# Mutating a nanobody against an N-acetyltransferase

The starting design is a 117-residue nanobody modelled against an N-acetyltransferase from Candidatus Methanosuratincola. All structures and binding effects here are computed, not measured.

Target sequence: MEVVNTGKAFTIRLSPRSSAELAYHTEMDLIFLDSTYVPKKFRGKGVGSRLVEAAISHAKENGLRVVPVCPFAAEYFKKHPEHNGMLAQ

Starting design: QVQLAESGGGLVQPGGSLRLSCSASGGIDSFLVVGWYRQAPGKQRELVASIIWAGPDLTNYADSVKGRFTISRDNVEKRVYLEMNNLKPEDTAVYYCNAYRYGDSYWGQGTQVTVSS

This is the structural model for those sequences.
């Protein structure tokens, strides 16, 4: 499934009536991963991880460092220490 | 372990004002970013305002609160404030303080803000 960047969120259309979203904002050279929503029946299927991975790719392309504000994003970085170089200090 | 504490919530009439306060064990000034989030019943938690300690303070606001809310910090009292003016019923929510440093994000327990006549 394709991840779409709206300028305020990374989104995945899961069905005609369901989408997942990672809301973000940027300030200076930082991207803030503010909130993650995955509909209940699509949880546990890697949808949230795909959203965070899209945000990491976006950050790399744009010279941004990541602030994982939402708990899901924070947990993702803990489970994937290979991405620690992307974190804001 | 870091503990965040919010205060200043309550019941207020439309057009009223409240000031929320956030403190942290060990000092809120040890964090790179402090933010206020809110969650209304049945809705997702959303960013309200954030402040970045990057030498000069840099602030960011949700469009729905610009011009009405002000985030600030007090280095003497070691607190971060959210000054909320011209409150509307749609501002009714639980407000959470969030703080980030060194790859870790911390949340408070929340304080209820209710705007009702």

Numbering is sequential along each chain, not by an antibody scheme. In the binder's CDR3, Y100 rests against target V67, P68 and A88 and hydrogen-bonds to the A88 backbone. D104 forms a salt bridge with target K78, and S105 hydrogen-bonds to the backbone of target V69. V33 in CDR1 meets target F32, while in CDR2, I52 meets target E27 and F32, and L58 meets target M28.

In the framework, binder Y37 hydrogen-bonds to target D34 and touches target V69. Q44 lies against the target's own Y37, L47 against target H25, and W107 against target V69 and P71. This design is the first baseline.

## I52Y and G55R

Do I52Y and G55R make a better, worse or equivalent binder? A far better one, by prediction. In CDR2, the larger tyrosine keeps target E27 and trades target F32 for M28 and L30. Position 55 makes no lasting contact as either residue. Neither mutation can be credited alone, and both enter the baseline.

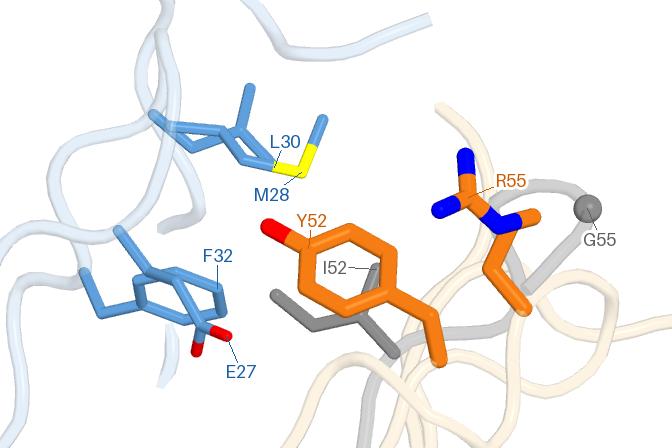
I52Y and G55R, with old side chains in gray, new ones in orange, and target E27, M28, L30 and F32 in blue. Each close-up shows one of several predicted models, with close polar atoms joined by dashes; the text counts only contacts that most of the models share.

## Y102Q and G103L

If only Y102Q and G103L change, does binding stay the same? No, it is predicted to decrease. In CDR3, Y102 lies against target L87 and Q89, whereas glutamine only grazes target A88. G103 brushes target K78, L87 and A88, while leucine settles against target N84 and L87. That packing may not repay the loss of an aromatic ring and a flexible glycine.

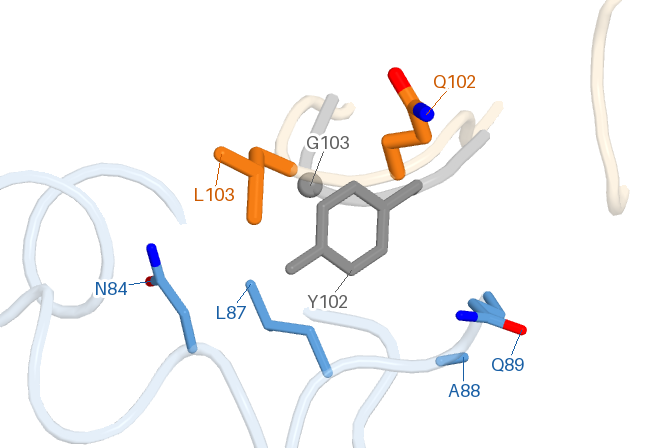
Y102Q and G103L beside target N84, L87, A88 and Q89.

## L32I and S105R

Which way does binding move if the baseline acquires L32I and S105R? Sharply downward, the prediction says. L32 in CDR1 skims target L30, A88 and Q89, and S105 bonds to the backbone of target V69. The mutant cannot be placed reliably. Arginine may be too bulky for serine's site, but either mutation could be responsible.

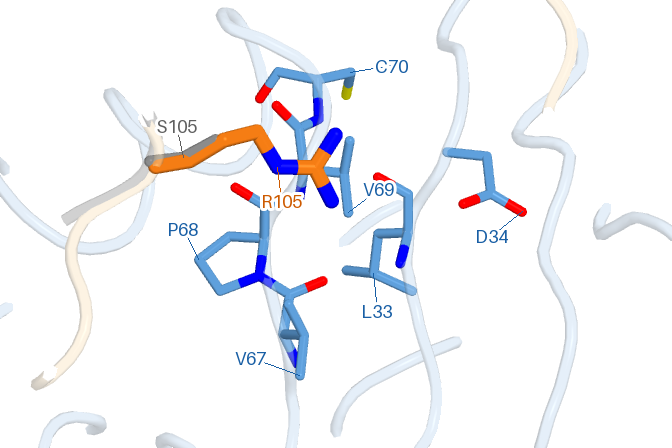
S105R overlaid on the baseline pose, with target L33, D34 and V67 through C70.

## G103L

Is G103L alone harmful or helpful to the complex? Harmful, as modelled. Leucine only grazes target N84 and L87, and neighbouring binder D104 loses its salt bridge with target K78. Glycine may allow the loop shape that positions this charge pair.

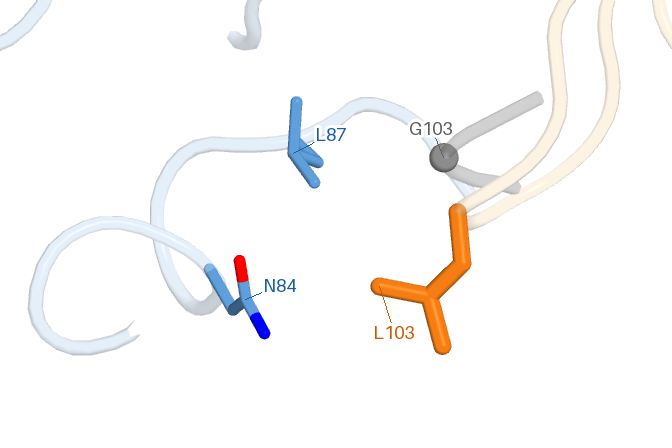
G103L beside target N84 and L87.

## N98T and G103S

Is the binder better, worse or equivalent with N98T and G103S? It is predicted to be worse. In CDR3, threonine loses N98's light touch on target V69, while S103 gains a backbone hydrogen bond with target K78. Binder S105 switches its hydrogen bond from the backbone of target V69 to that of P68, suggesting a less favorable loop arrangement.

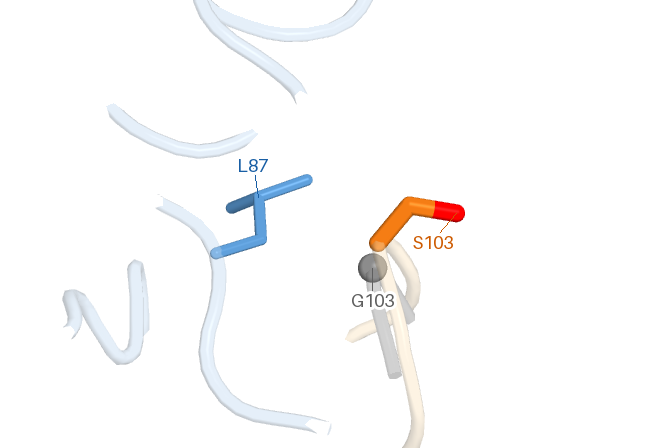
G103S beside target L87.

## W53L

With W53L as the only difference, does binding hold steady? No, computed binding falls. Neither residue at this CDR2 position has a stable target contact, so the contacts do not explain the loss.

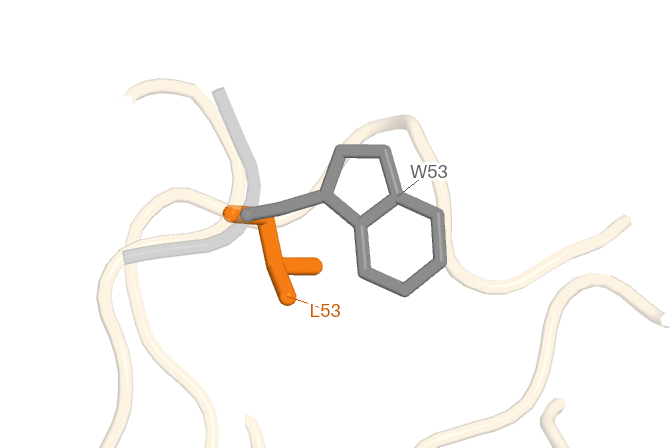
W53L, with no target residue near enough to draw.

## Y52I and A54E

Where does binding go if the baseline takes on Y52I and A54E? Upward, by prediction. The restored isoleucine keeps target E27 but gives up M28 and L30, and position 54 has no persistent contact before or after. Elsewhere, binder S50 gains a hydrogen bond to target H25, N60 meets that same histidine, and L58 reaches target E27. Binder Y102 leaves target L87, and W107 loses a hydrogen bond to the backbone of target V69.

CDR2 may be seating more favorably. The new baseline differs from the start only by A54E and G55R, so it does not need the tyrosine for its advantage.

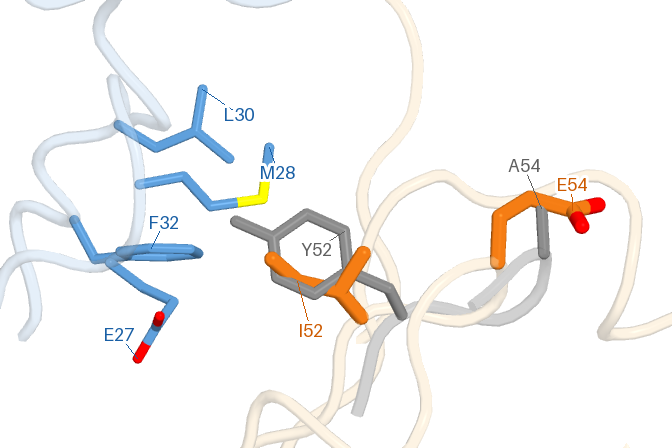
Y52I and A54E with target E27, M28, L30 and F32.

## N98V

Does N98V help or harm the complex? It does great harm to predicted binding. Valine, like asparagine, just brushes target V69, but other contacts rearrange. Binder Y37 moves its hydrogen bond to the backbone of target D34, L47 shifts from target H25 to D34, S50 loses its bond to target H25, and I52 gains target F32. Asparagine may therefore support the interface indirectly.

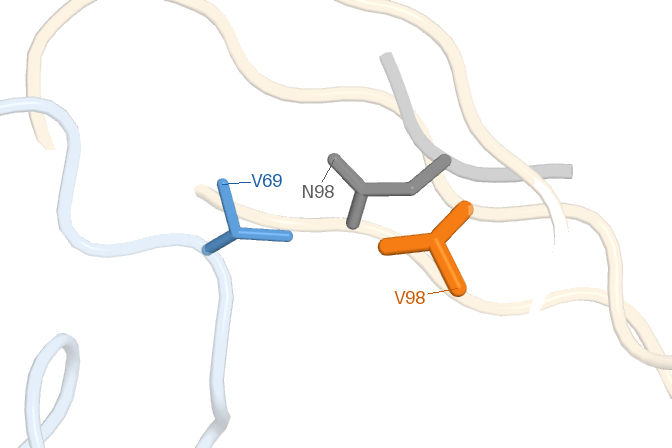
N98V beside target V69.

## L32D

Does L32D give a better, worse or equivalent binder? A far worse one, as computed. Of leucine's faint contacts with target L30, A88 and Q89, aspartate retains only the last. That hardly explains so large a drop; perhaps a charge here unsettles CDR1.

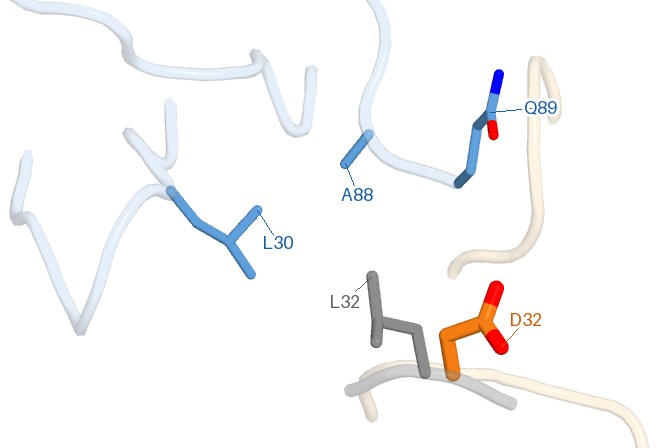
L32D with target L30, A88 and Q89.

## S50H

Is binding unchanged if S50H is the sole mutation? No, it is expected to weaken. Histidine keeps this CDR2 position's hydrogen bond to target H25 and adds packing against target H25 and F32. Binder Y102 regains target L87, but D63 loses a salt bridge with target K8. The larger ring may disturb the surrounding fit.

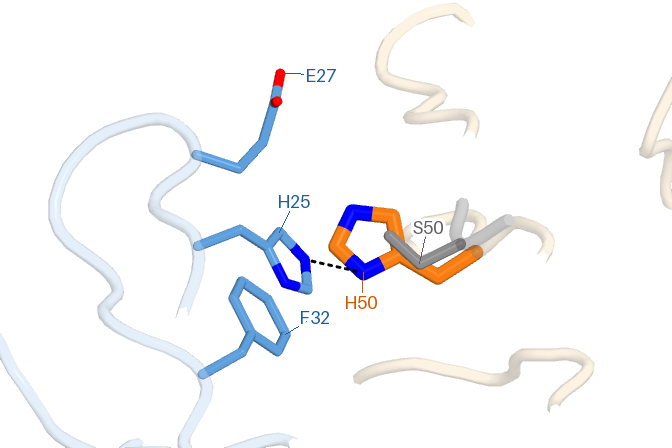
S50H with target H25, E27 and F32.

## V33I and G103F

In which direction do V33I and G103F move binding? Downward, in the prediction. Isoleucine keeps target F32 and adds V67, while phenylalanine lies against target N84 and L87. Binder R45 and N60 gain hydrogen bonds involving backbone atoms, with target S35 and T26 respectively. These gains do not explain the decline, though losing glycine is again a plausible cost.

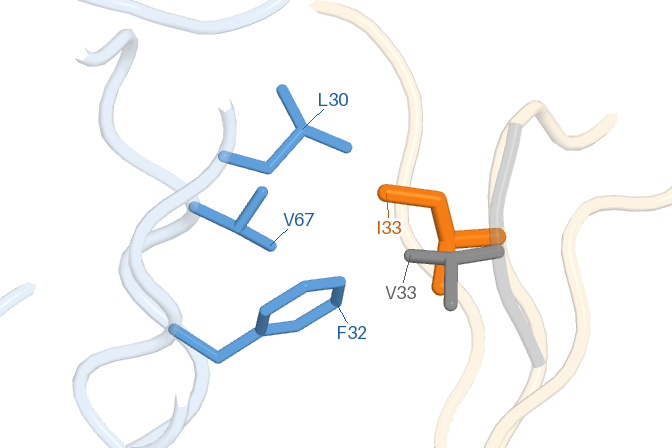
V33I with target L30, F32 and V67.

## S50L and Y100M

Are S50L and Y100M helpful or harmful? Very harmful to modelled binding, and the nanobody adopts a different pose. Leucine cannot make serine's hydrogen bond to target H25 and lies against target E27 and M28. Methionine meets target F32 and V69 instead of tyrosine's V67, P68 and A88. Losing either hydrogen-bonding side chain could underlie the move.

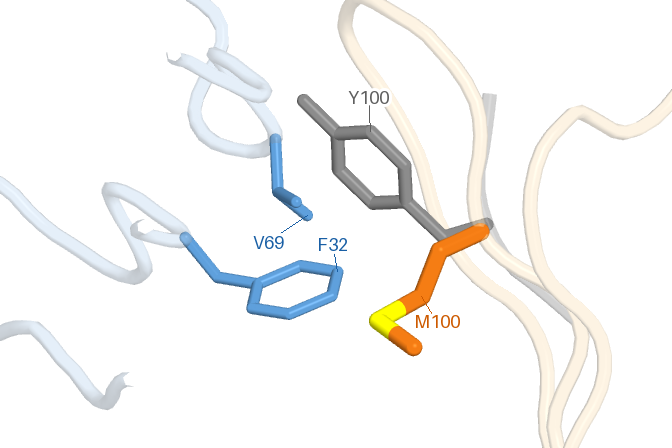
Y100M with target F32 and V69, the baseline binder overlaid on the new pose.

## Y100R and S105I

Do Y100R and S105I leave the binder better, worse or equivalent? Far worse, by prediction, with no dependable pose. Both CDR3 hydroxyls disappear, probably taking the bonds to the backbone of target A88 and V69 with them. Arginine also brings charge to a largely nonpolar patch.

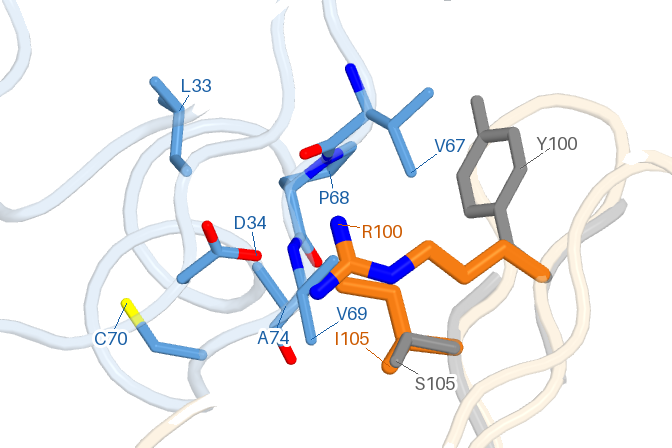
Y100R and S105I overlaid on the baseline pose, with target L33, D34, V67 through C70 and A74.

## Y100S

Does binding stay level with Y100S alone? No, predicted binding drops steeply, and the pose shifts. Serine only skims target V67 and V69 and loses the bond to target A88. A hydroxyl apparently is not enough without the ring's reach and surface.

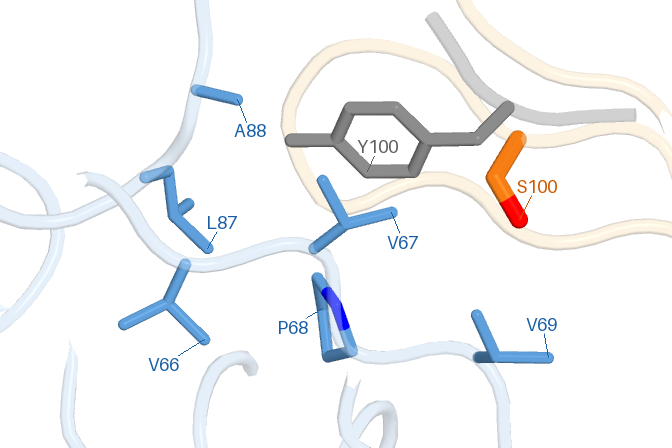
Y100S with target V66 through V69, L87 and A88.

## Y100M

Which way does binding go if the baseline acquires just Y100M? Far downward, as computed, and no trustworthy pose emerges. A flexible hydrophobic chain seems unable to replace tyrosine's combination of flat packing against target V67 and P68 and a hydrogen bond to target A88.

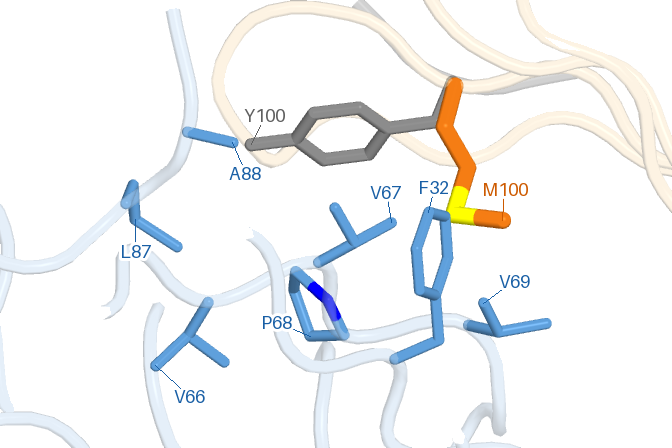
Y100M overlaid on the baseline pose, with target F32, V66 through V69, L87 and A88.

## E54S

Is E54S harmful or helpful? Harmful, the prediction says. Neither side chain holds a target contact, and binder Y102 regains target L87, so the contacts leave the preference for glutamate in CDR2 unexplained.

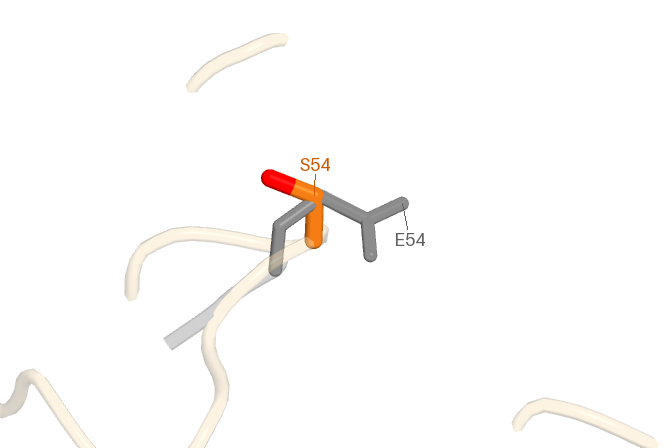
E54S, with no target residue within drawing range.

## L58R

Does L58R make a better, worse or equivalent binder? A better one, as modelled. In CDR2, arginine preserves leucine's packing against target E27 and M28 and adds a salt bridge with E27. Its long stem and positive tip plausibly suit this pairing of nonpolar and acidic residues. Binder R55 also reaches target M28, and R45 gains a backbone hydrogen bond to target S35. The mutation joins the baseline.

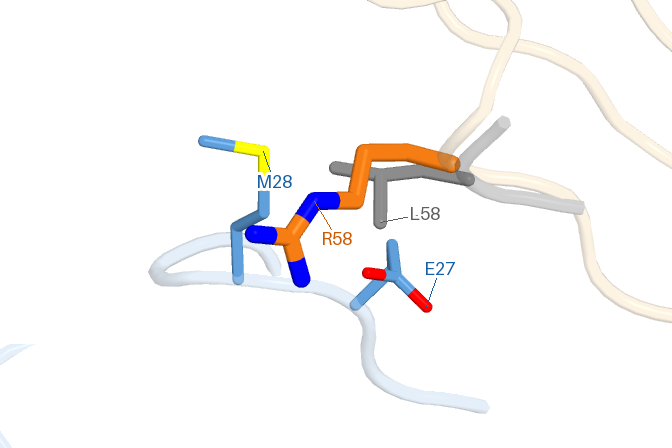
L58R beside target E27 and M28.

## The design with A54E, G55R and L58R

The best design overall carries these three mutations. Its interface is confidently modelled, and it is predicted to bind far better than the start.

Final design: QVQLAESGGGLVQPGGSLRLSCSASGGIDSFLVVGWYRQAPGKQRELVASIIWERPDRTNYADSVKGRFTISRDNVEKRVYLEMNNLKPEDTAVYYCNAYRYGDSYWGQGTQVTVSS

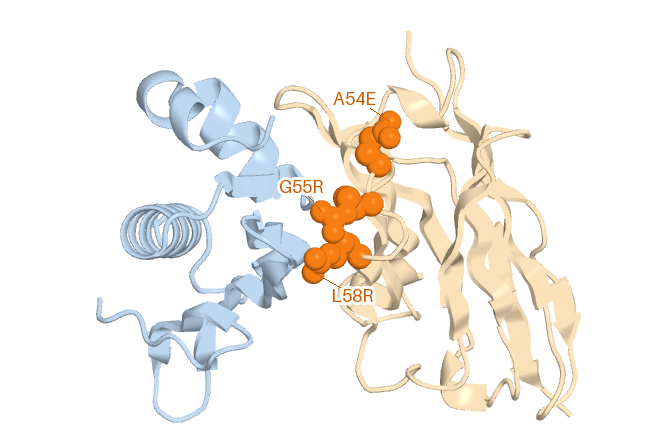
The final complex, with the target in pale blue, the binder in pale orange, and A54E, G55R and L58R as orange spheres.

What does this target want from a binder? The predictions favor tyrosine at binder position 100, covering target V67, P68 and A88 and bonding to the backbone. They favor keeping N98 and G103 in the same loop, where D104 pairs with target K78 and S105 bonds to target V69. Binder V33, Y37, L47 and W107 supply further contacts with target F32, D34, H25 and V69 respectively, though none is tested alone.

In CDR2, they favor a small hydrogen-bonding serine at 50 facing target H25 and arginine at 58 facing target E27. Glutamate is preferred to serine at 54, while the separate contribution of R55 remains unknown.

The predictions argue against replacing binder Y100, adding bulk at 50 or 103, or putting aspartate at 32. They also urge care with residues such as W53 and N98, which make little or no target contact yet cost predicted binding when replaced.